# Nanobody substitutions against a bacterial Holliday junction resolvase

The target is a bacterial Holliday junction resolvase.

Target sequence: MGKKSRDKGNRLERELVRLLCEAGLEAHRVPLSGAVSGYEQDVVLEIGGKEFRAEVKGRKEGTGFKLLERWLGEHGFLFVKRDRKPWLVVMSFERFLEILGRGVK

Starting nanobody, numbered sequentially like the target and not by an antibody scheme: QVQLVESGGGLVQAGGTLKLSCAASGSLSGLALMAWYRQAPGKQRELVASINIDDNTFYADSVKGRFTISKDNAENTLYLRMNSLKPEDTAVYYCKARLWRRGEIIDYWGQGTQVTVSS

Predicted structure:
């Protein structure tokens, strides 16, 4: 894995933090042990006085990402479930901000 | 291993200005965030403003537009410039430094500096 892949990951992490801060949320990056390799990225985000760690993943051609996008489509939410596992929810970043009262529109 | 010392607090008339400083000493390796908190009598400590390692800032709604956070990396000093002060800004102001060390988040706090805004 080259410098370009690590720089892309770092750029995505910084971009997300910037967007969250611009939306009026406290967010910042923390290095992880994997940050030396350039592949693991963590963001800390505060919502309602509680802190959450968030993982940032980016792919140029990610097949799984394309599937999630297709399933979500124009819906507000996509709910996914594996047997005997908790429900997961997927939404656009814009919907996420809207739910928090931070939407630009 | 990190010591934070706040200064610049005091008594000021409403509408006035103060500049708080927080001098950090010790190793700041792994620094992720510096922030100002405040606590008024009988209230919970609240986040006022923060600046992260990427220089993105956050401000509480109650101070947005009036307060400005900044840092001087050469002097390891965090600042809070407070304009248009109101009596409800009266509180003890605390500096916080958040570091990542040995796989853990560690927060260091200063002792606080009193800001009193009279009407």
């Amino acid at each position: 894995m080259g410098k370009k892949s690590r720089d892309k990951g770092n750029r995505l992490e910084r971009e997300l933090v910037r967007l969250l801060c611009e939306a009026g949320l406290e967010a910042h990056r923390v290095p992880l042990s994997g940050a030396v390799s350039g592949y693991e990225q963590d963001v800390v985000l505060e919502i309602g006085g509680k802190e959450f760690r968030a993982e940032v993943k980016g792919r140029k051609e990610g097949t799984g990402f394309k599937l999630l996008e297709r399933w979500l489509g124009e819906h507000g939410f996509l709910f996914v479930k594996r047997d005997r596992k908790p429900w997961l929810v997927v939404m656009s970043f814009e919907r996420f901000l809207e739910i928090l009262g931070r939407g630009v529109k | 291993q990190v010591q934070l010392v706040e200064s610049g607090g005091g008594l000021v008339q409403a509408g006035g200005t103060l500049k708080l400083s927080c001098a950090a000493s010790g190793s700041l390796s792994g620094l992720a965030l510096m922030a100002w908190y405040r606590q008024a009598p009988g209230k919970q400590r609240e986040l006022v403003a923060s600046i992260n390692i990427d220089d993105n800032t956050f401000y509480a709604d109650s101070v947005k537009g009036r307060f400005t956070i900044s840092k001087d990396n050469a002097e390891n000093t965090l600042y809070l410039r407070m304009n248009s002060l109101k009596p409800e800004d009266t509180a003890v102001y605390y500096c916080k430094a958040r570091l990542w060390r040995r796989g853990e988040i560690i927060d260091y706090w200063g002792q606080g500096t009193q800001v009193t805004v009279s009407s």

Every structure and binding outcome here is an in silico prediction, not a measurement.

## The target loop at P31

Trial 1 makes T57R and W100L in the nanobody, and predicted binding is reduced. In CDR3, W100 lies against target V30, P31, L32 and R53 and hydrogen-bonds to the P31 backbone. Leucine, smaller and without a side-chain donor, retains only the packing on V30 and P31. Position 57 in CDR2 grazes target C21 with either residue, so position 100 is the likelier cause, though the pairing leaves this open.

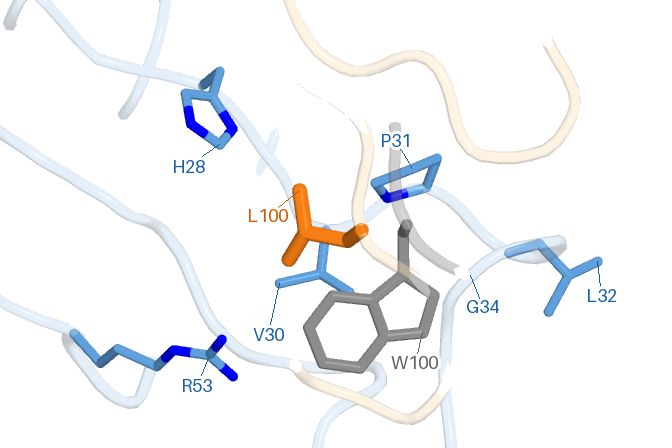
W100L beside target V30, P31, L32 and R53, with the old side chain gray, the new one orange and target residues blue. These views use one predicted model apiece and draw its polar contacts as dashes; some don't hold up in repeat predictions, and the text doesn't count them.

Trial 2 combines N56W with W100Y and scores above the starting design. In CDR2, N56 rests on R18 and C21 of a target helix, and the broader tryptophan extends this contact to E22. Y100 gives up target L32, R53 and the bond to the P31 backbone, but keeps V30 and P31, reaches G34, and both packs against and hydrogen-bonds to H28. A ring with a polar tip plausibly suits this mixed surface. Either substitution could account for the gain, and both are carried forward in the new parent sequence.

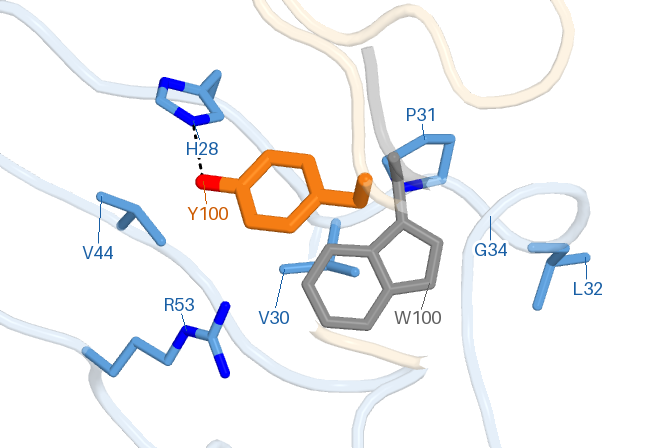
W100Y among target H28, V30, P31 and G34.

## CDR2, CDR3 and the target's arginines

With D54E and R102N in trial 3, the modelled interaction gets weaker. In the parent sequence, the nanobody's D54 forms salt bridges with target R14 and R29 and packs against R29. Glutamate keeps only the R29 bridge, suggesting that the longer acid fits less well. In CDR3, position 102 bonds to target G34 backbone to backbone, and that link survives the change of side chain.

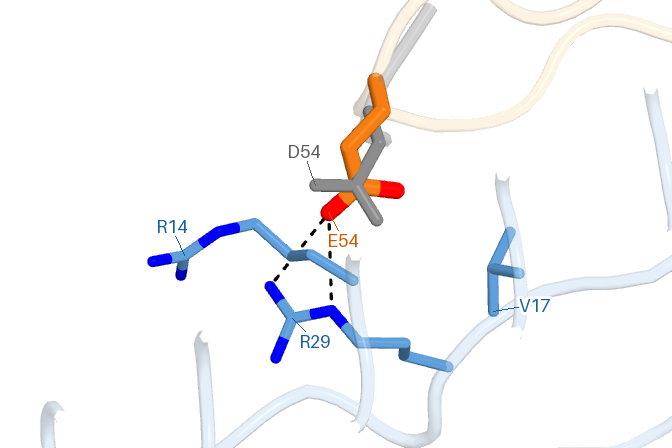
D54E near target R14 and R29.

Trial 4, N52R with W56R, ranks far lower than the parent sequence. The nanobody's N52 normally hydrogen-bonds to the target A27 backbone and lies against H28, while W56 covers the helix. The variant cannot be placed on the target with confidence, so its contacts are unknown. Long, positive side chains near target R14, R18 and R29 could bring both crowding and repulsion.

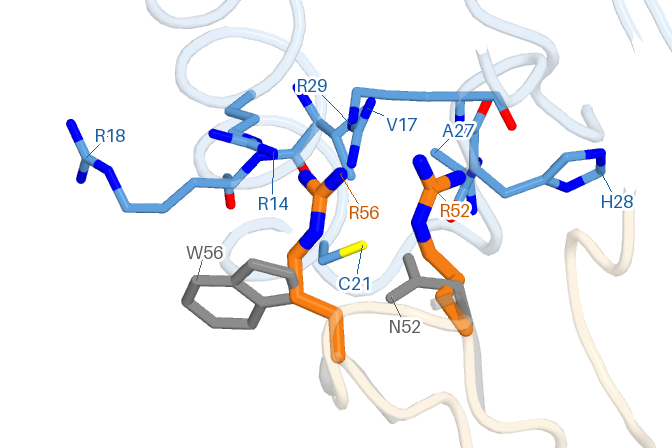
W56R and N52R laid onto the earlier design's pose, near target R18, C21, A27 and H28.

R98Q and G103F, both in CDR3, leave trial 5 predicted to bind more weakly. Q98 replaces the arginine's salt bridge to target E51 with hydrogen bonds to E51 and H28. F103 keeps a backbone bond to target R53 but loses glycine's bond to G34, and the nanobody's N52 lets go of target A27. The lost charge pairing may matter, as may the flexibility that glycine gives the loop.

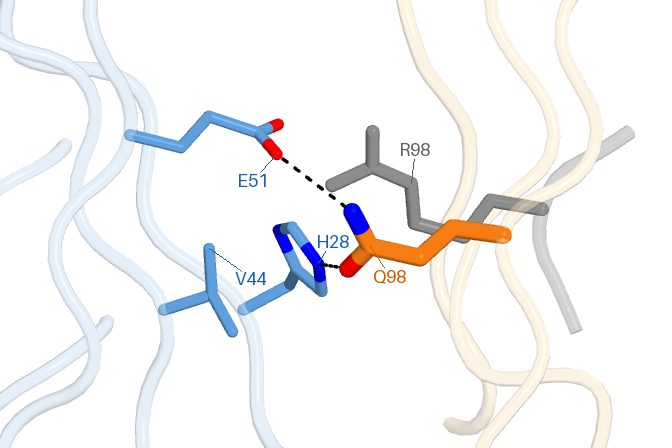
R98Q beside target H28 and E51.

Trial 6 introduces I53G and Y100W and scores below the parent sequence. Glycine removes the CDR2 side chain that leans on target P31 and makes no lasting contact itself. Tryptophan recovers the packing on target L32 and R53 but lacks tyrosine's contacts with H28 and G34. Each substitution gives something up, and their effects cannot be separated.

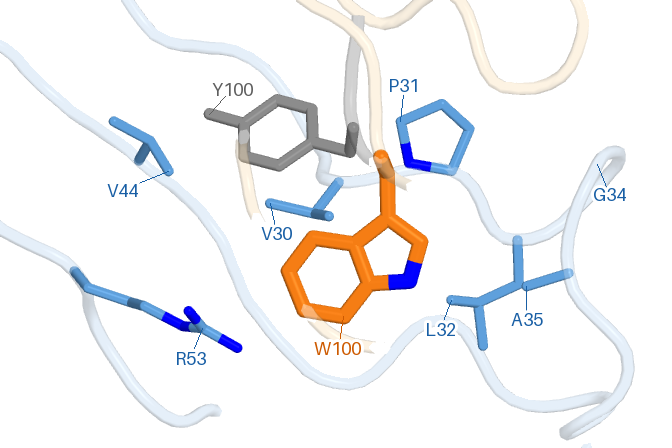
Y100W beside target V30, P31, L32 and R53.

## Around target E26 and H28

In trial 7, the CDR1 substitutions L31A and L33N improve predicted binding. L31 only brushes target P31, and alanine has no steady contact. L33 rests against target E26, whereas N33 hydrogen-bonds to it and packs on H28. The nanobody's S50 also gains a hydrogen bond and packing with E26, and its R98 settles against H28. Polar partners probably suit the glutamate better than leucine does, although a contribution from L31A cannot be excluded. This variant becomes the parent sequence.

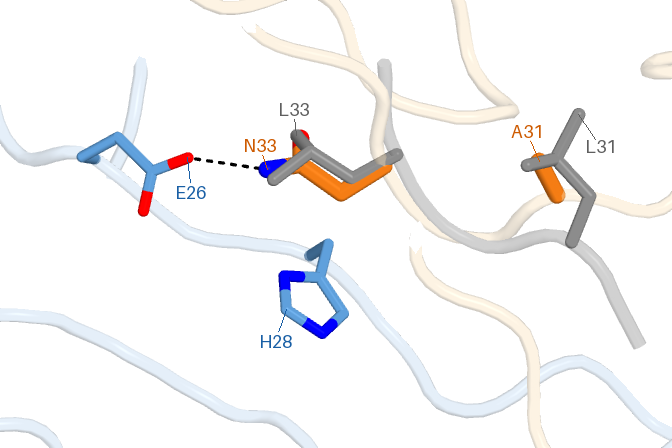
L33N and L31A, with target E26 and H28.

Trial 8 pairs A32Y with Y100E, and the modelled interaction becomes much weaker. In CDR1, A32 fits against target H28 and P31. Tyrosine instead contacts V30 and P31, bonding to the latter's backbone. E100 hydrogen-bonds to target S33 but loses all of the ring's contacts with H28, V30 and P31. The nanobody shifts, and its I53 and D54 no longer pack on target R29. Added bulk at 32, the missing ring at 100, or both could be responsible.

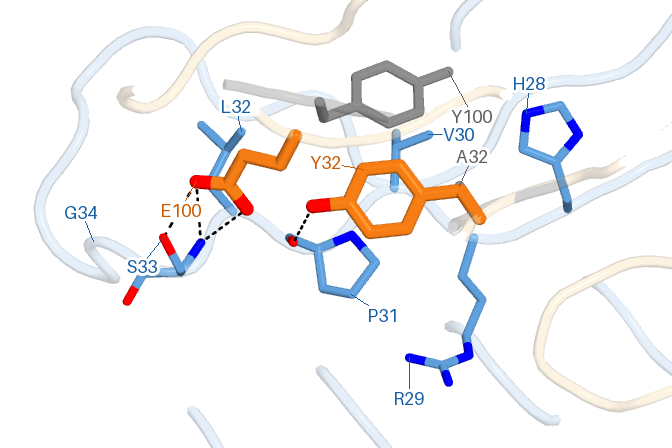
Y100E and A32Y around target H28, V30, P31 and S33.

S50E and F58Y put trial 9 far below the parent sequence. Both original CDR2 residues touch target E26, with S50 also hydrogen-bonding to it. No reliable bound arrangement emerges for the variant. A glutamate at 50 would bring negative charge next to E26, a plausible problem, but the effect of the added hydroxyl at 58 is unresolved.

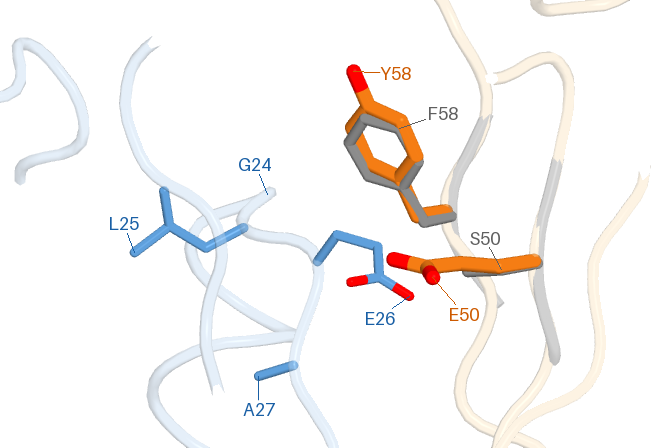
F58Y and S50E laid onto the earlier design's pose, beside target G24, L25 and E26.

Trial 10 restores two starting residues through W56N and Y100W, and predicted binding is reduced. N56 touches only target C21, losing R18 and E22. W100 lies on target P31 and A35, without tyrosine's contacts to H28 and V30. The nanobody's N33 and S50 also lose their hydrogen bonds to target E26, and its K64 comes near the like-charged target R102. This supports W56 and Y100 as a pair without ranking their contributions.

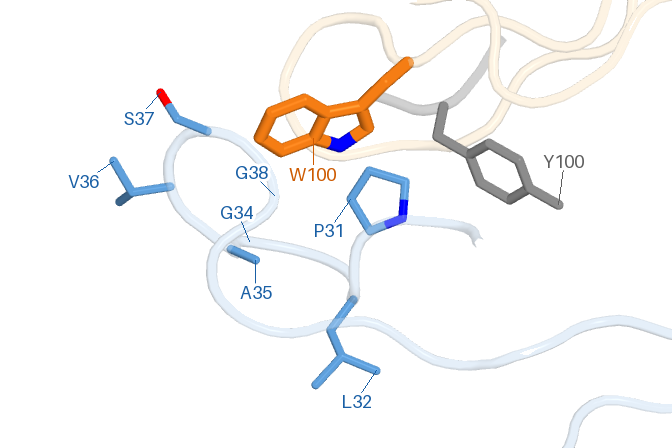
Y100W near target P31 and A35.

Trial 11, carrying N33W and Y100D, is predicted to bind far more weakly. It yields no trustworthy complex, so any explanation rests on the parent sequence's contacts. Tryptophan may be too large for the place N33 occupies by target E26 and H28, and aspartate offers little nonpolar surface to target V30 and P31.

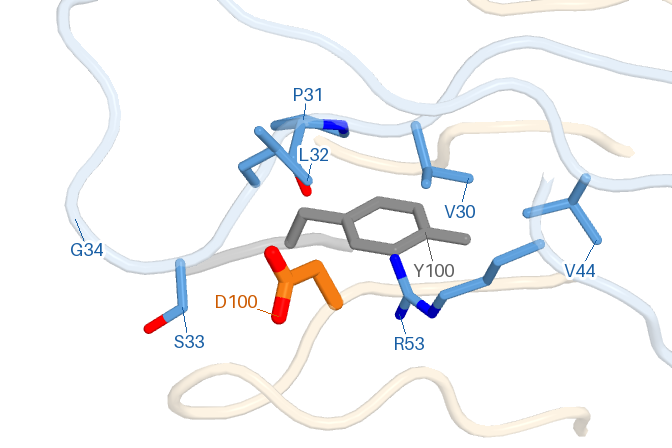
Y100D near target V30, P31 and G34.

## The target helix and the adjoining loop and strand

W56F and G103D make trial 12 rank lower than the parent sequence. F56 still lies on the target helix, keeping R18 and C21 and adding R14 and V17, but leaving E22. D103 loses the backbone bond to target R53 and only skims Y39, while the nanobody's Y100 comes off target P31. Since phenylalanine keeps broad helix contact, the disturbance in CDR3 may be part of the cost.

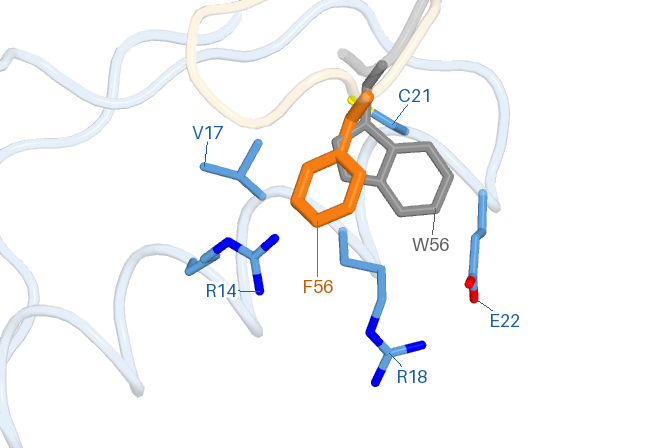
W56F against target R14, V17, R18, C21 and E22.

Predicted binding falls sharply in trial 13, with F58R and R98Y. In the parent sequence, F58 packs against target E26, and R98 lies on target H28 while pairing with E51. The variant's position on the target is too uncertain to read contacts from. Tyrosine cannot form the salt bridge, and arginine lacks the nonpolar ring of F58, so either could contribute.

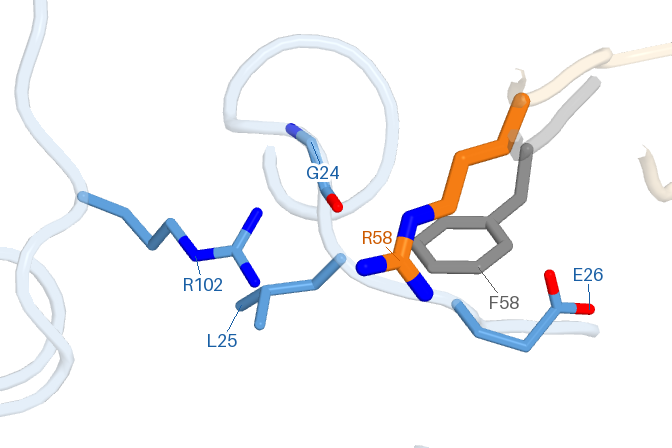
F58R near target G24, L25, E26 and R102.

Trial 14 makes W56M and R102L and scores below the parent sequence. Methionine packs on target V17, R18 and C21 but misses E22. The nanobody's R102 has no stable contact in this parent, and leucine only grazes target G34 and V36. Nearby, Y100 loses target P31 and G103 loses its bond to target R53. A flexible methionine may cover the helix less effectively than tryptophan, but CDR3 changes here too.

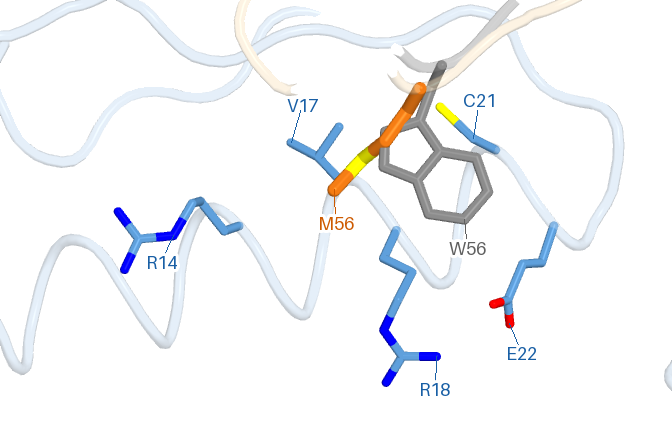
W56M along target V17, R18, C21 and E22.

The modelled interaction also weakens in trial 15, with N33A and F58N. Alanine keeps the contact with target H28 but cannot supply the side-chain hydrogen bond to E26. N58 makes only glancing contact with target G24, L25 and E26 in place of the ring's packing, and the nanobody's Y100 slips off target P31. Both substitutions take something from E26, which may explain the decline.

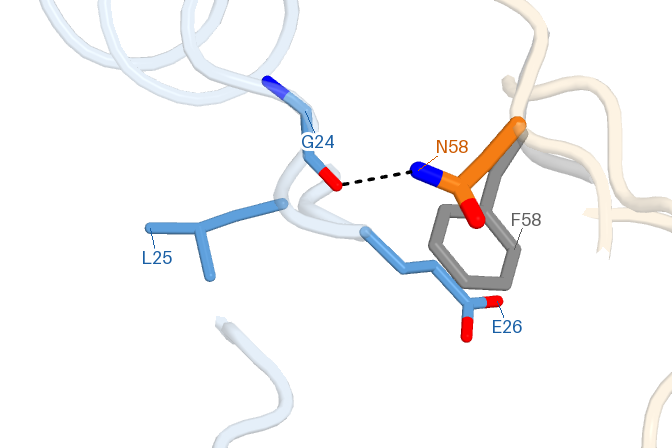
F58N beside target G24, L25 and E26.

Trial 16 brings in N52D and Y100D and ranks far lower than the parent sequence. No dependable binding arrangement is found. Aspartate at 52 lacks the amide donor that presumably bonds to the target A27 backbone, and aspartate at 100 removes the ring lying over target H28, V30 and P31. Either loss could be enough.

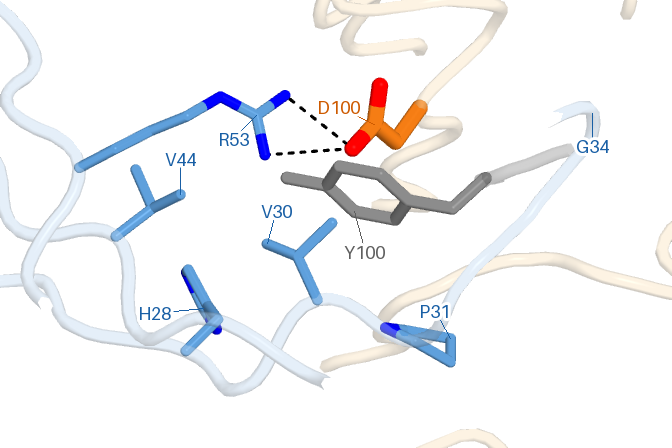
Y100D near target H28, V30 and P31.

## What this target wants from a binder

The best design comes from trial 7 and carries L31A, L33N, N56W and W100Y. It ranks far above the starting nanobody, and its predicted interface is moderately confident.

Final sequence: QVQLVESGGGLVQAGGTLKLSCAASGSLSGAANMAWYRQAPGKQRELVASINIDDWTFYADSVKGRFTISKDNAENTLYLRMNSLKPEDTAVYYCKARLYRRGEIIDYWGQGTQVTVSS

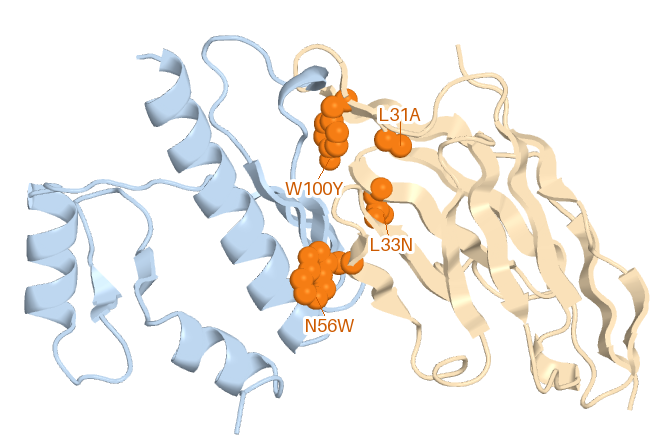
The final complex, with the target pale blue, the nanobody pale orange and side chains that differ from the start as orange spheres.

The predictions favor a binder that follows the target from E26 to P31 and also covers the neighboring helix. Because substitutions come in pairs, each positional preference is an inference.

For packing, they favor tryptophan at binder position 56 over target R18, C21 and E22, and tyrosine at 100 over V30 and P31, with a hydrogen bond to H28. Binder A32 and I53 add contact around target P31, and F58 and framework L47 lie against target E26.

For polar contacts, they favor small, neutral hydrogen-bonding side chains: binder N33 and S50 for target E26, and N52 for the A27 backbone. Opposite charges pair binder D54 with target R29 and binder R98 with target E51. Glycine at binder position 103 supplies a backbone bond to target R53.

Judging by the variants that rank lowest, the changes to avoid are acids at binder positions 50, 52 and 100, arginine at 52, 56 and 58, large rings at 32 and 33, and tyrosine in place of R98.